Stepwise mutation of a minibinder against an RES domain-containing protein

A tyrosine on a strand near the target's N-terminus was the most distinctive residue of this site, with side chains from three different binder strands gathered around it. The target was an RES domain-containing protein from Alphaproteobacteria, possibly just one domain of it, and the binder was a 63-residue miniprotein.

Target sequence: MSTINWYGQSGRHFLCELYELAWTEFNPVSAVYILSRVSTLLPNGGSQHTALYVGETESLVDRLNSGTVNHDGLKRALKAGATHVGIYRIDDPVQRVAIETDLRHSLDPICNRQSVPTLLGDLLTKA

Starting binder: MRQEIFVMKKGAITQEEMLEVAKEGVEENNDDLSKDDMKNPRLSTEPDPNDPEKVVYIFRFDD

The predicted pose of the binder on its target:
């Protein structure tokens, strides 16, 4: 079992369980989750972890394992190279939303930004 | 504010070297950032709770 700490805007540490997206079936538990790209191409060995999307859910299995792919943030994170998800279990919905917000503000993940079609966004940027 | 997490073997890198590796890794992942955009770059170190031969470096900066 791997773990990773993610750090909020408040300075709090959130110890997350780290799973590979491709091989994990999740339980129906409530959590904050962080989709990430993990790279092992560092010059001295080791790994670099980049947060791509932060979300929360009452049920991980419903959000991350459902056969229907209507989760736009997940689709964008996968296109951006997401390979892993960090899980911070928390049942209380008020605390769960607050922790998700704390992490999202600190990490500013590219896949949490407001959805604009990428093709249109690219054209506007090039103008 | 942004953060990047680096997990390394103990003794594989000095703290000064790790700071440079972290800056390069952030620049590679963020086309919109330059060295001048990374304000107050700082590194903290924690033991890896699952592997006593590894350390975790937390690179943070203000933008």
């Amino acid at each position: 079992m791997s773990t990773i700490n993610w750090y909020g805007q408040s300075g709090r540490h959130f110890l997350c369980e780290l799973y590979e997206l491709a091989w994990t079936e999740f339980n129906p538990v409530s959590a904050v989750y962080i989709l990430s790209r993990v790279s092992t191409l560092l010059p001295n060995g080791g790994s670099q972890h980049t947060a791509l999307y932060v979300g929360e859910t009452e049920s991980l299995v419903d959000r991350l394992n459902s056969g229907t792919v209507n989760h736009d943030g997940l689709k964008r994170a996968l296109k951006a190279g997401a390979t892993h998800v960090g899980i911070y279990r928390i049942d209380d919905p008020v605390q769960r939303v607050a922790i998700e917000t704390d992490l999202r503000h600190s990490l500013d993940p590219i896949c949490n930004r407001q959805s604009v079609p990428t093709l249109l966004g690219d054209l506007l940027t090039k103008a | 504010m942004r953060q990047e997490i680096f997990v390394m073997k103990k003794g594989a890198i000095t703290q000064e070297e790790m700071l440079e590796v972290a800056k390069e890794g952030v620049e590679e992942n963020n086309d919109d950032l330059s060295k001048d955009d990374m304000k107050n770059p700082r590194l903290s170190t924690e033991p890896d709770p699952n592997d006593p031969e590894k350390v975790v470096y937390i690179f943070r900066f203000d933008d």

That tyrosine was Tyr7. In the starting model, the binder's first strand ran past it and made backbone hydrogen bonds with Ser47 and His49 of the target, next to a target loop carrying Leu42, Pro43 and Asn44. All structures and outcomes here came from computation, and none was measured in an experiment. Each step was compared with the parent sequence, meaning the best design up to that point, and its mutations were carried forward only where I say so.

Step 1, Q3L, was predicted to destabilize the complex severely. Gln3, on the binder's first strand, had rested against Tyr7 and Leu107 of the target while hydrogen bonding to Ser106 and the Tyr7 backbone. A leucine side chain cannot make those bonds, which may have mattered in this sequence, but the mutant could not be placed reliably enough to check.

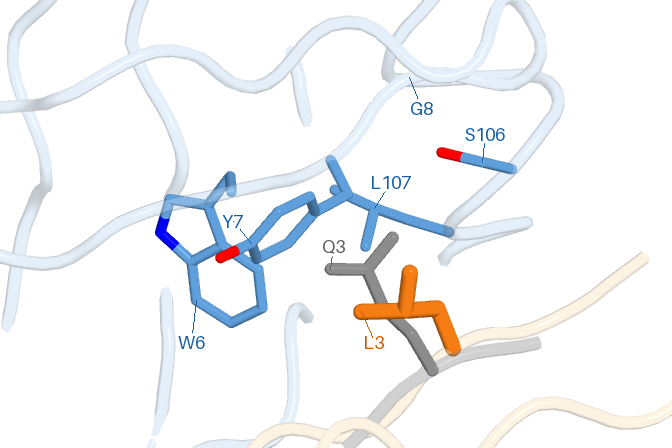
Q3L near target Trp6, Tyr7, Ser106 and Leu107, with the old side chain in gray, the new one in orange and target residues in blue. Here and below, any dashes link polar atoms that lie close in one sampled model; the discussion ignores those that don't recur across predictions.

Step 2 combined I5E/E46Q, and predicted affinity fell sharply. Binder Ile5 had lain among the target's Ile4, Trp6, Tyr7 and His49, while Glu46, on the second binder strand, had hydrogen bonded to target Tyr7 and His13. No dependable binding mode emerged. Putting a carboxylate among largely nonpolar groups is a plausible cause, though the two mutations were not separated.

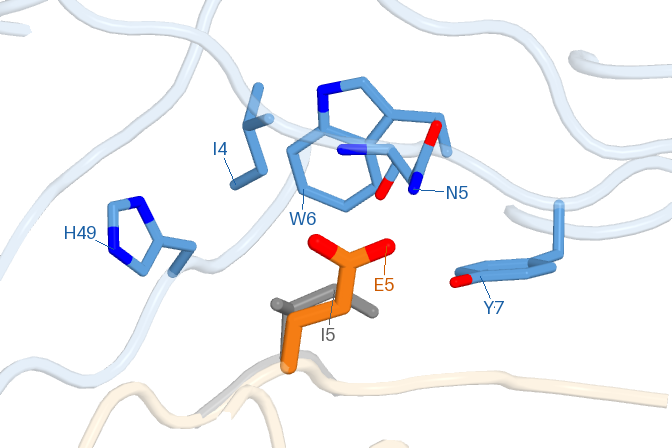
I5E laid onto the parent's pose, with target Ile4, Trp6, Tyr7 and His49.

In step 3, M8R was strongly disfavored by the calculation. Met8, toward the end of the binder's first strand, had leaned on Asn44 and Gly45 in the target loop. Arginine is also long and flexible, but its charged tip may have been hard to accommodate there. With the mutant's position uncertain, that remained a guess.

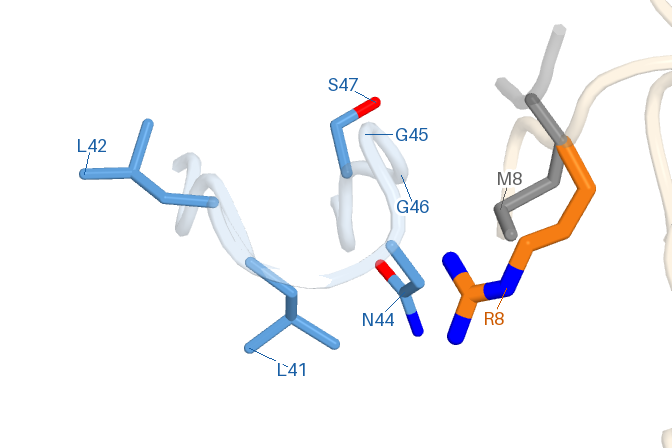
M8R beside target Leu41, Leu42, Asn44 and Gly45.

F6E, in step 4, was predicted to weaken binding greatly. Binder Phe6 sat in the middle of the first strand, its ring against Leu42 and Gln48 of the target. Glutamate replaced that broad nonpolar surface with a charge that prefers water, which probably explains why no convincing complex was found.

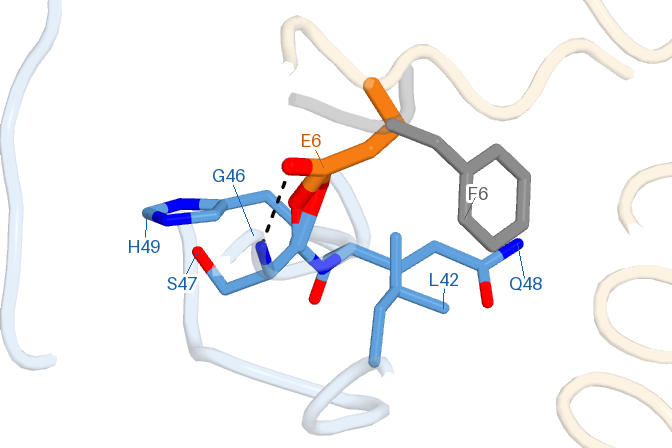
F6E with target Leu42, Ser47 and Gln48.

Step 5 introduced Q3K/I5T, a pair predicted to be very harmful. Lysine put a positive charge where binder Gln3 had met target Tyr7, Ser106 and Leu107, and threonine offered a smaller, more polar group to the patch around target Trp6. Either could have been responsible, and the model gave no trustworthy arrangement from which to judge.

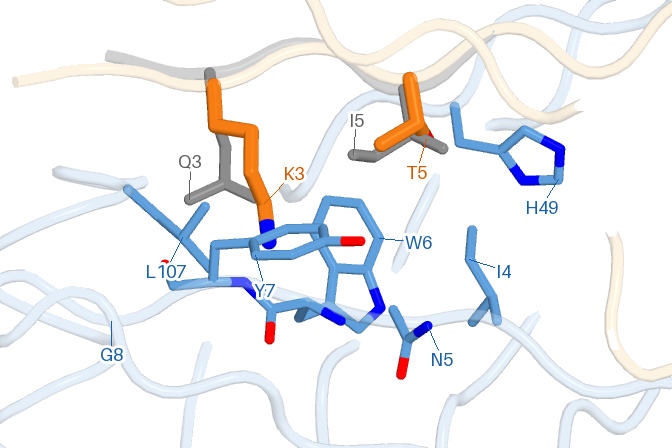
Q3K/I5T laid onto the parent's pose, with target Ile4, Trp6, Tyr7, His49 and Leu107.

V7I, tried in step 6, left predicted affinity essentially unchanged. Binder residue 7 kept its backbone hydrogen bond to target Ser47, and the slightly larger isoleucine also reached target His49. Both side chains are beta-branched and suit a strand, so the backbone pairing was probably the main contribution here. The parent sequence kept valine.

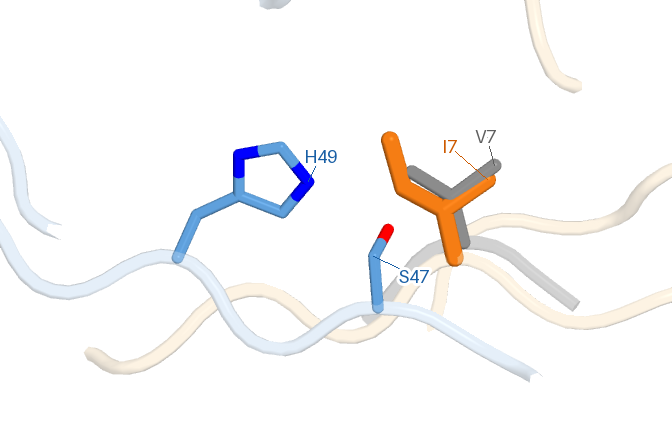
V7I next to target Ser47 and His49.

Step 7, I5Y, was predicted to be harmless but no improvement. The tyrosine kept contact with target Trp6 and Tyr7, preserved the backbone pairing with His49 and added a hydrogen bond to the Tyr7 backbone. It gave up packing against target Ile4 and His49, and binder Ala12 lost its bond to target Asn44. Gains and losses apparently balanced, suggesting that this position had room for a ring.

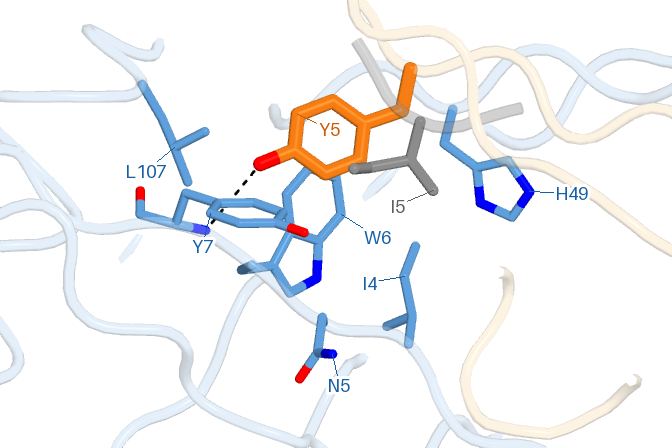
Binder I5Y among target Ile4, Trp6, Tyr7 and His49.

Step 8 tested N29Q, which was predicted to strengthen binding. Asn29, on the binder's helix, had only grazed Arg37 and Gln48 of the target. Gln29 hydrogen bonded to Arg37 through both its side chain and its backbone. The extra methylene probably brought the amide within reach of the arginine, a good hydrogen bond donor. This variant became the parent sequence.

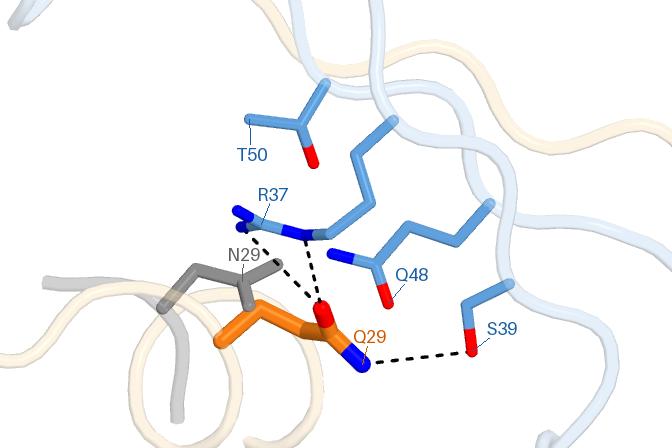
N29Q with target Arg37, Ser39, Gln48 and Thr50.

With V21F in step 9, predicted affinity decreased. Val21, also on the binder's helix, had touched target Pro43. The phenylalanine reached both Pro43 and Leu42, and binder Ala12 gained contact with target Asn44, but binder Phe6 lost its hold on Leu42. The new ring seems to have competed with Phe6 for the same surface, so more bulk did not give a better fit.

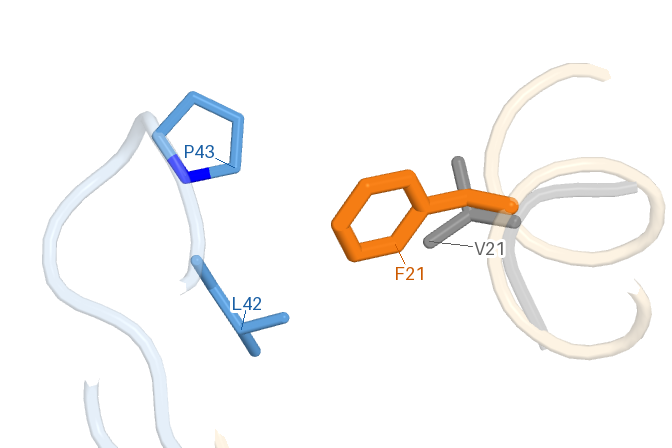
V21F against target Leu42 and Pro43.

Step 10, F6V, was predicted to destabilize the complex heavily. The binder could no longer be positioned with any certainty. Valine is nonpolar and comfortable in a strand, but it was probably too short to cover target Leu42 and Gln48 as phenylalanine had. Hydrophobicity alone did not appear sufficient.

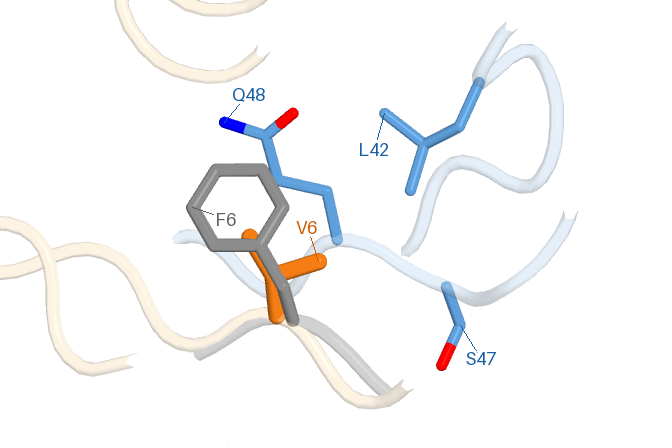
F6V near target Leu42, Ser47 and Gln48.

The calculation strongly disfavored step 11, F6R/P49A. Arginine removed the binder's aromatic contact with target Leu42 and Gln48, while alanine replaced a binder loop proline that had touched target Leu15. No reliable complex resulted. The earlier Phe6 mutants made F6R the natural suspect, but a cost from P49A could not be excluded.

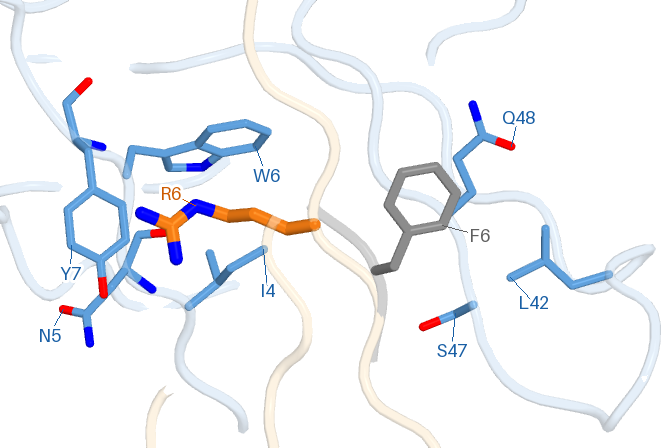
F6R laid onto the parent's pose, with target Leu42, Ser47 and Gln48.

Q3W, in step 12, brought a large drop in predicted affinity. Unlike glutamine, the tryptophan found no consistent partner on the target, and the whole binder shifted. Its Met1, Met8 and Val21 lost their respective contacts with target Ser106, Asn44 and Pro43. The indole was probably too bulky for the space between target Tyr7 and Leu107.

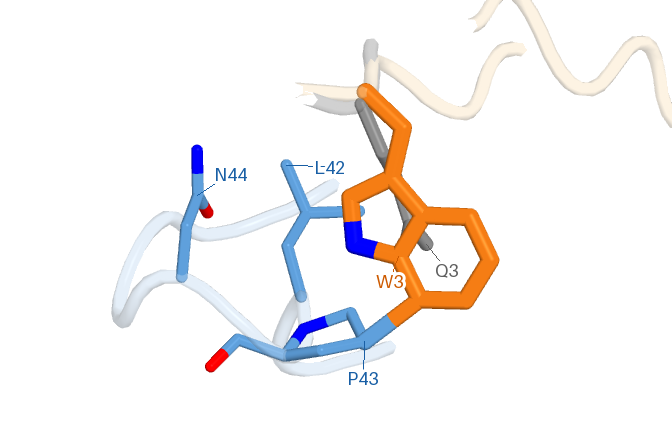
Q3W with the old binder laid onto the new pose, showing target Leu42, Pro43 and Asn44.

Step 13, N50D, was predicted to stabilize the complex. Asn50, in a binder loop, had lain against Ser2 and Thr3 of the target, hydrogen bonding to both the side chain and the backbone of Thr3. Aspartate did exactly the same, so the contacts did not explain the gain, although a carboxylate is generally a stronger hydrogen bond acceptor than an amide. N50D joined N29Q in the parent sequence.

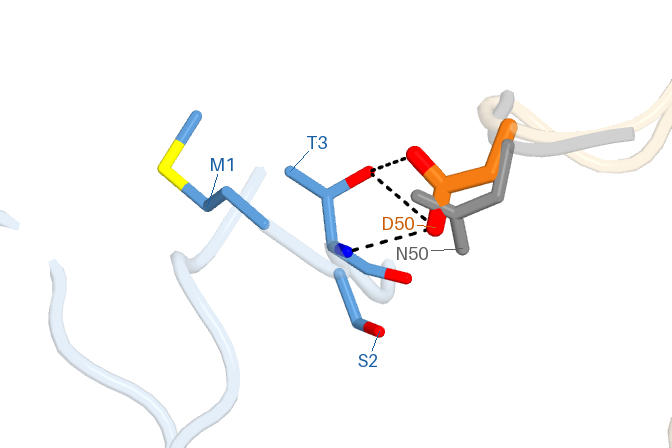
N50D beside target Met1, Ser2 and Thr3.

In step 14, D32E was predicted to be neutral. Asp32, in a loop after the binder's helix, had touched target Ile110 and formed a salt bridge with target Arg113. Glutamate kept the Ile110 contact and lost the salt bridge, which suggests that this ion pair contributed little. The parent sequence stayed as it was.

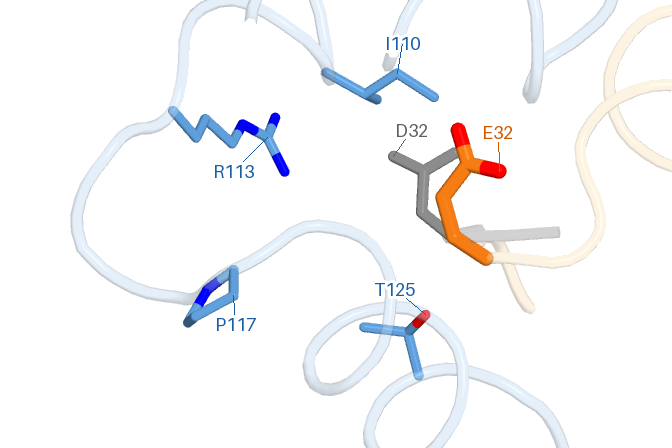
D32E near target Ile110 and Arg113.

F6Y, in step 15, was predicted to weaken binding, though less drastically than the earlier replacements of Phe6. The ring still lay against target Leu42 and Gln48, and it gained a hydrogen bond to Gln48. Elsewhere, binder Arg60 picked up contact with target Tyr7, but binder Ile5 lost Tyr7, Val21 lost target Pro43, and the Gly25 backbone lost its bond to Gln48. Making room for the hydroxyl seems to have disturbed more than the new bond repaid.

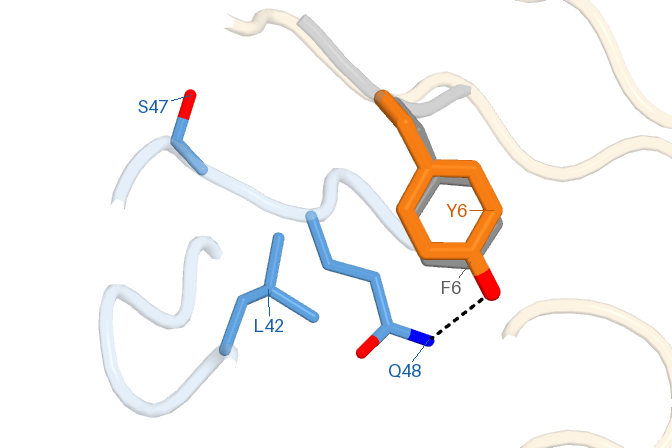
F6Y against target Leu42, Ser47 and Gln48.

Step 16 paired I5M/I58L and made no appreciable difference to predicted affinity. Binder Met5 kept the isoleucine's contacts with target Ile4, Trp6 and Tyr7, along with the backbone pairing to His49. Leu58, on the third binder strand, still touched Tyr7. A few surrounding contacts came and went, including the loss of those between binder Gln3 and Tyr7. Both mutations preserved nonpolar character, probably why the pair was tolerated, but neither was kept.

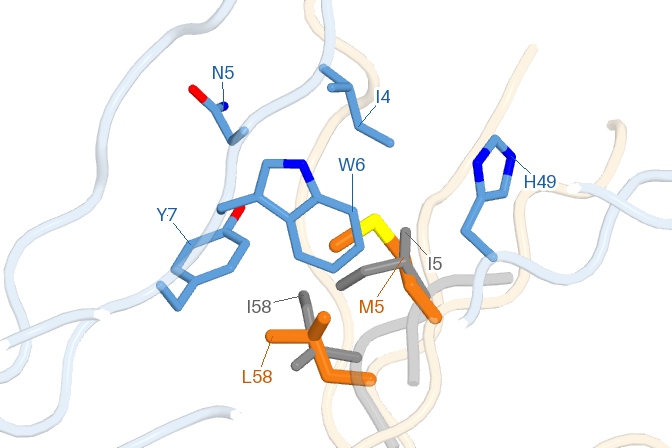
I5M/I58L with target Ile4, Trp6, Tyr7 and His49.

Step 17, Q3L/E46D, was favored by the calculation. Binder Leu3 gave up the glutamine's hydrogen bonds and nestled against target Trp6, Tyr7 and Leu107. Binder Glu46 had by now only brushed Tyr7, whereas the shorter Asp46 lay against it and hydrogen bonded to it. Binder Ile5 also traded contact with target Ile4 for His49. Both mutations entered the parent sequence.

Q3L alone had been predicted to be very harmful in step 1, so context evidently mattered. The difference could have come from E46D, from the N29Q and N50D acquired in between, or from their combination, and neither mutation in this step could take the credit alone.

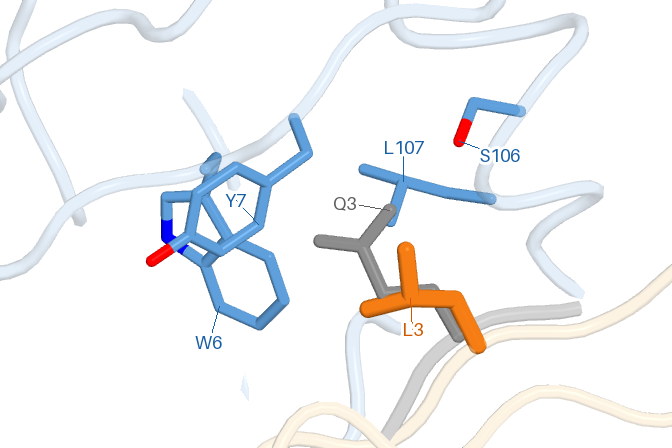
Q3L with target Trp6, Tyr7, Ser106 and Leu107.

In step 18, F6T was predicted to be very harmful. Threonine is about the size of valine and more polar, and it likewise gave no credible placement of the binder. Even in the updated parent sequence, a short side chain apparently could not stand in for the ring against target Leu42 and Gln48.

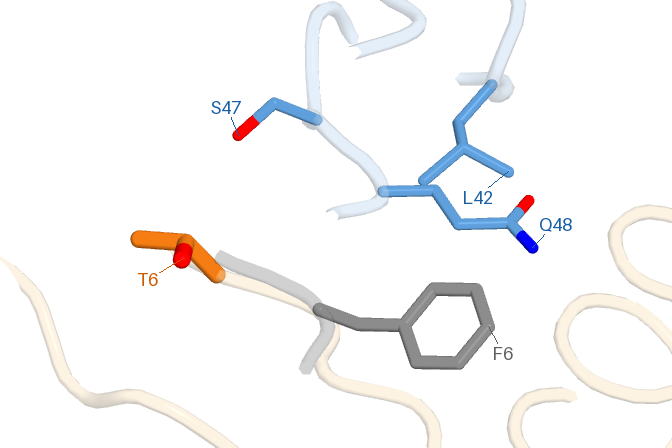
F6T laid onto the parent's pose, with target Leu42, Ser47 and Gln48.

Step 19, I58E, was predicted to destabilize the complex greatly. Binder Ile58 had provided a nonpolar surface for target Tyr7, as leucine had in step 16. Glutamate would have put a charge against that ring, and close to binder Asp46, which also met Tyr7. Either could have been costly, but the mutant's binding mode was too uncertain to tell.

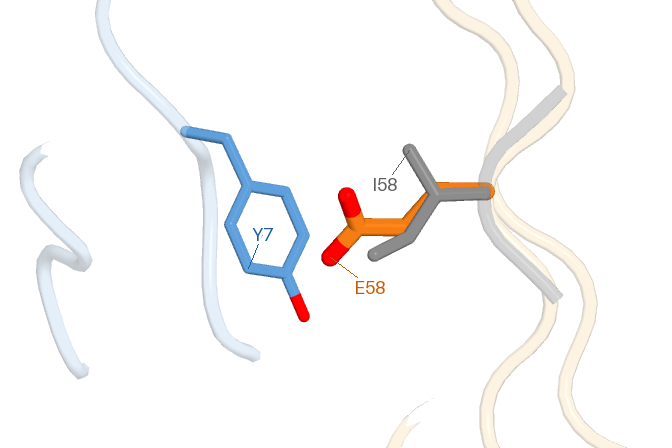
I58E laid onto the parent's pose, beside target Tyr7.

The best design overall was the one from step 17, carrying Q3L/N29Q/E46D/N50D. Its predicted binding was far stronger than that of the starting binder, and its interface was modelled with confidence.

Final binder: MRLEIFVMKKGAITQEEMLEVAKEGVEEQNDDLSKDDMKNPRLSTDPDPDDPEKVVYIFRFDD

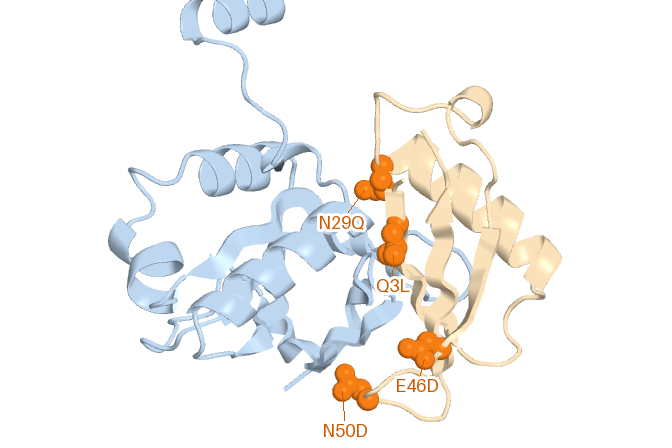
The final complex, with the target in pale blue, the binder in pale orange and side chains that differ from the start as orange spheres.

For this target, the predictions favored a binder strand paired with Ser47 and His49 through the backbones of binder residues 7 and 5, with Glu4 hydrogen bonding to target Gln48 and Thr50. Binder position 6 was the most consistently demanding. Phenylalanine against target Leu42 and Gln48 beat every replacement tried, whether smaller, charged or hydroxylated. Nearby, the calculation preferred valine to phenylalanine at binder position 21 and methionine to arginine at position 8.

Around target Tyr7, the predictions favored mostly nonpolar company. Binder position 5 accepted isoleucine, tyrosine or methionine, and position 58 isoleucine or leucine, while variants with glutamate at either position fared badly. Leucine at binder position 3 was favored only alongside Asp46 in the later parent sequence, and tryptophan there was strongly disfavored. At the edges, the calculation rewarded short or modestly lengthened polar side chains, with Gln29 facing target Arg37 and Asp50 facing target Thr3. The things to avoid, by these predictions, were charges on the nonpolar contact surfaces and extra bulk that displaced existing packing.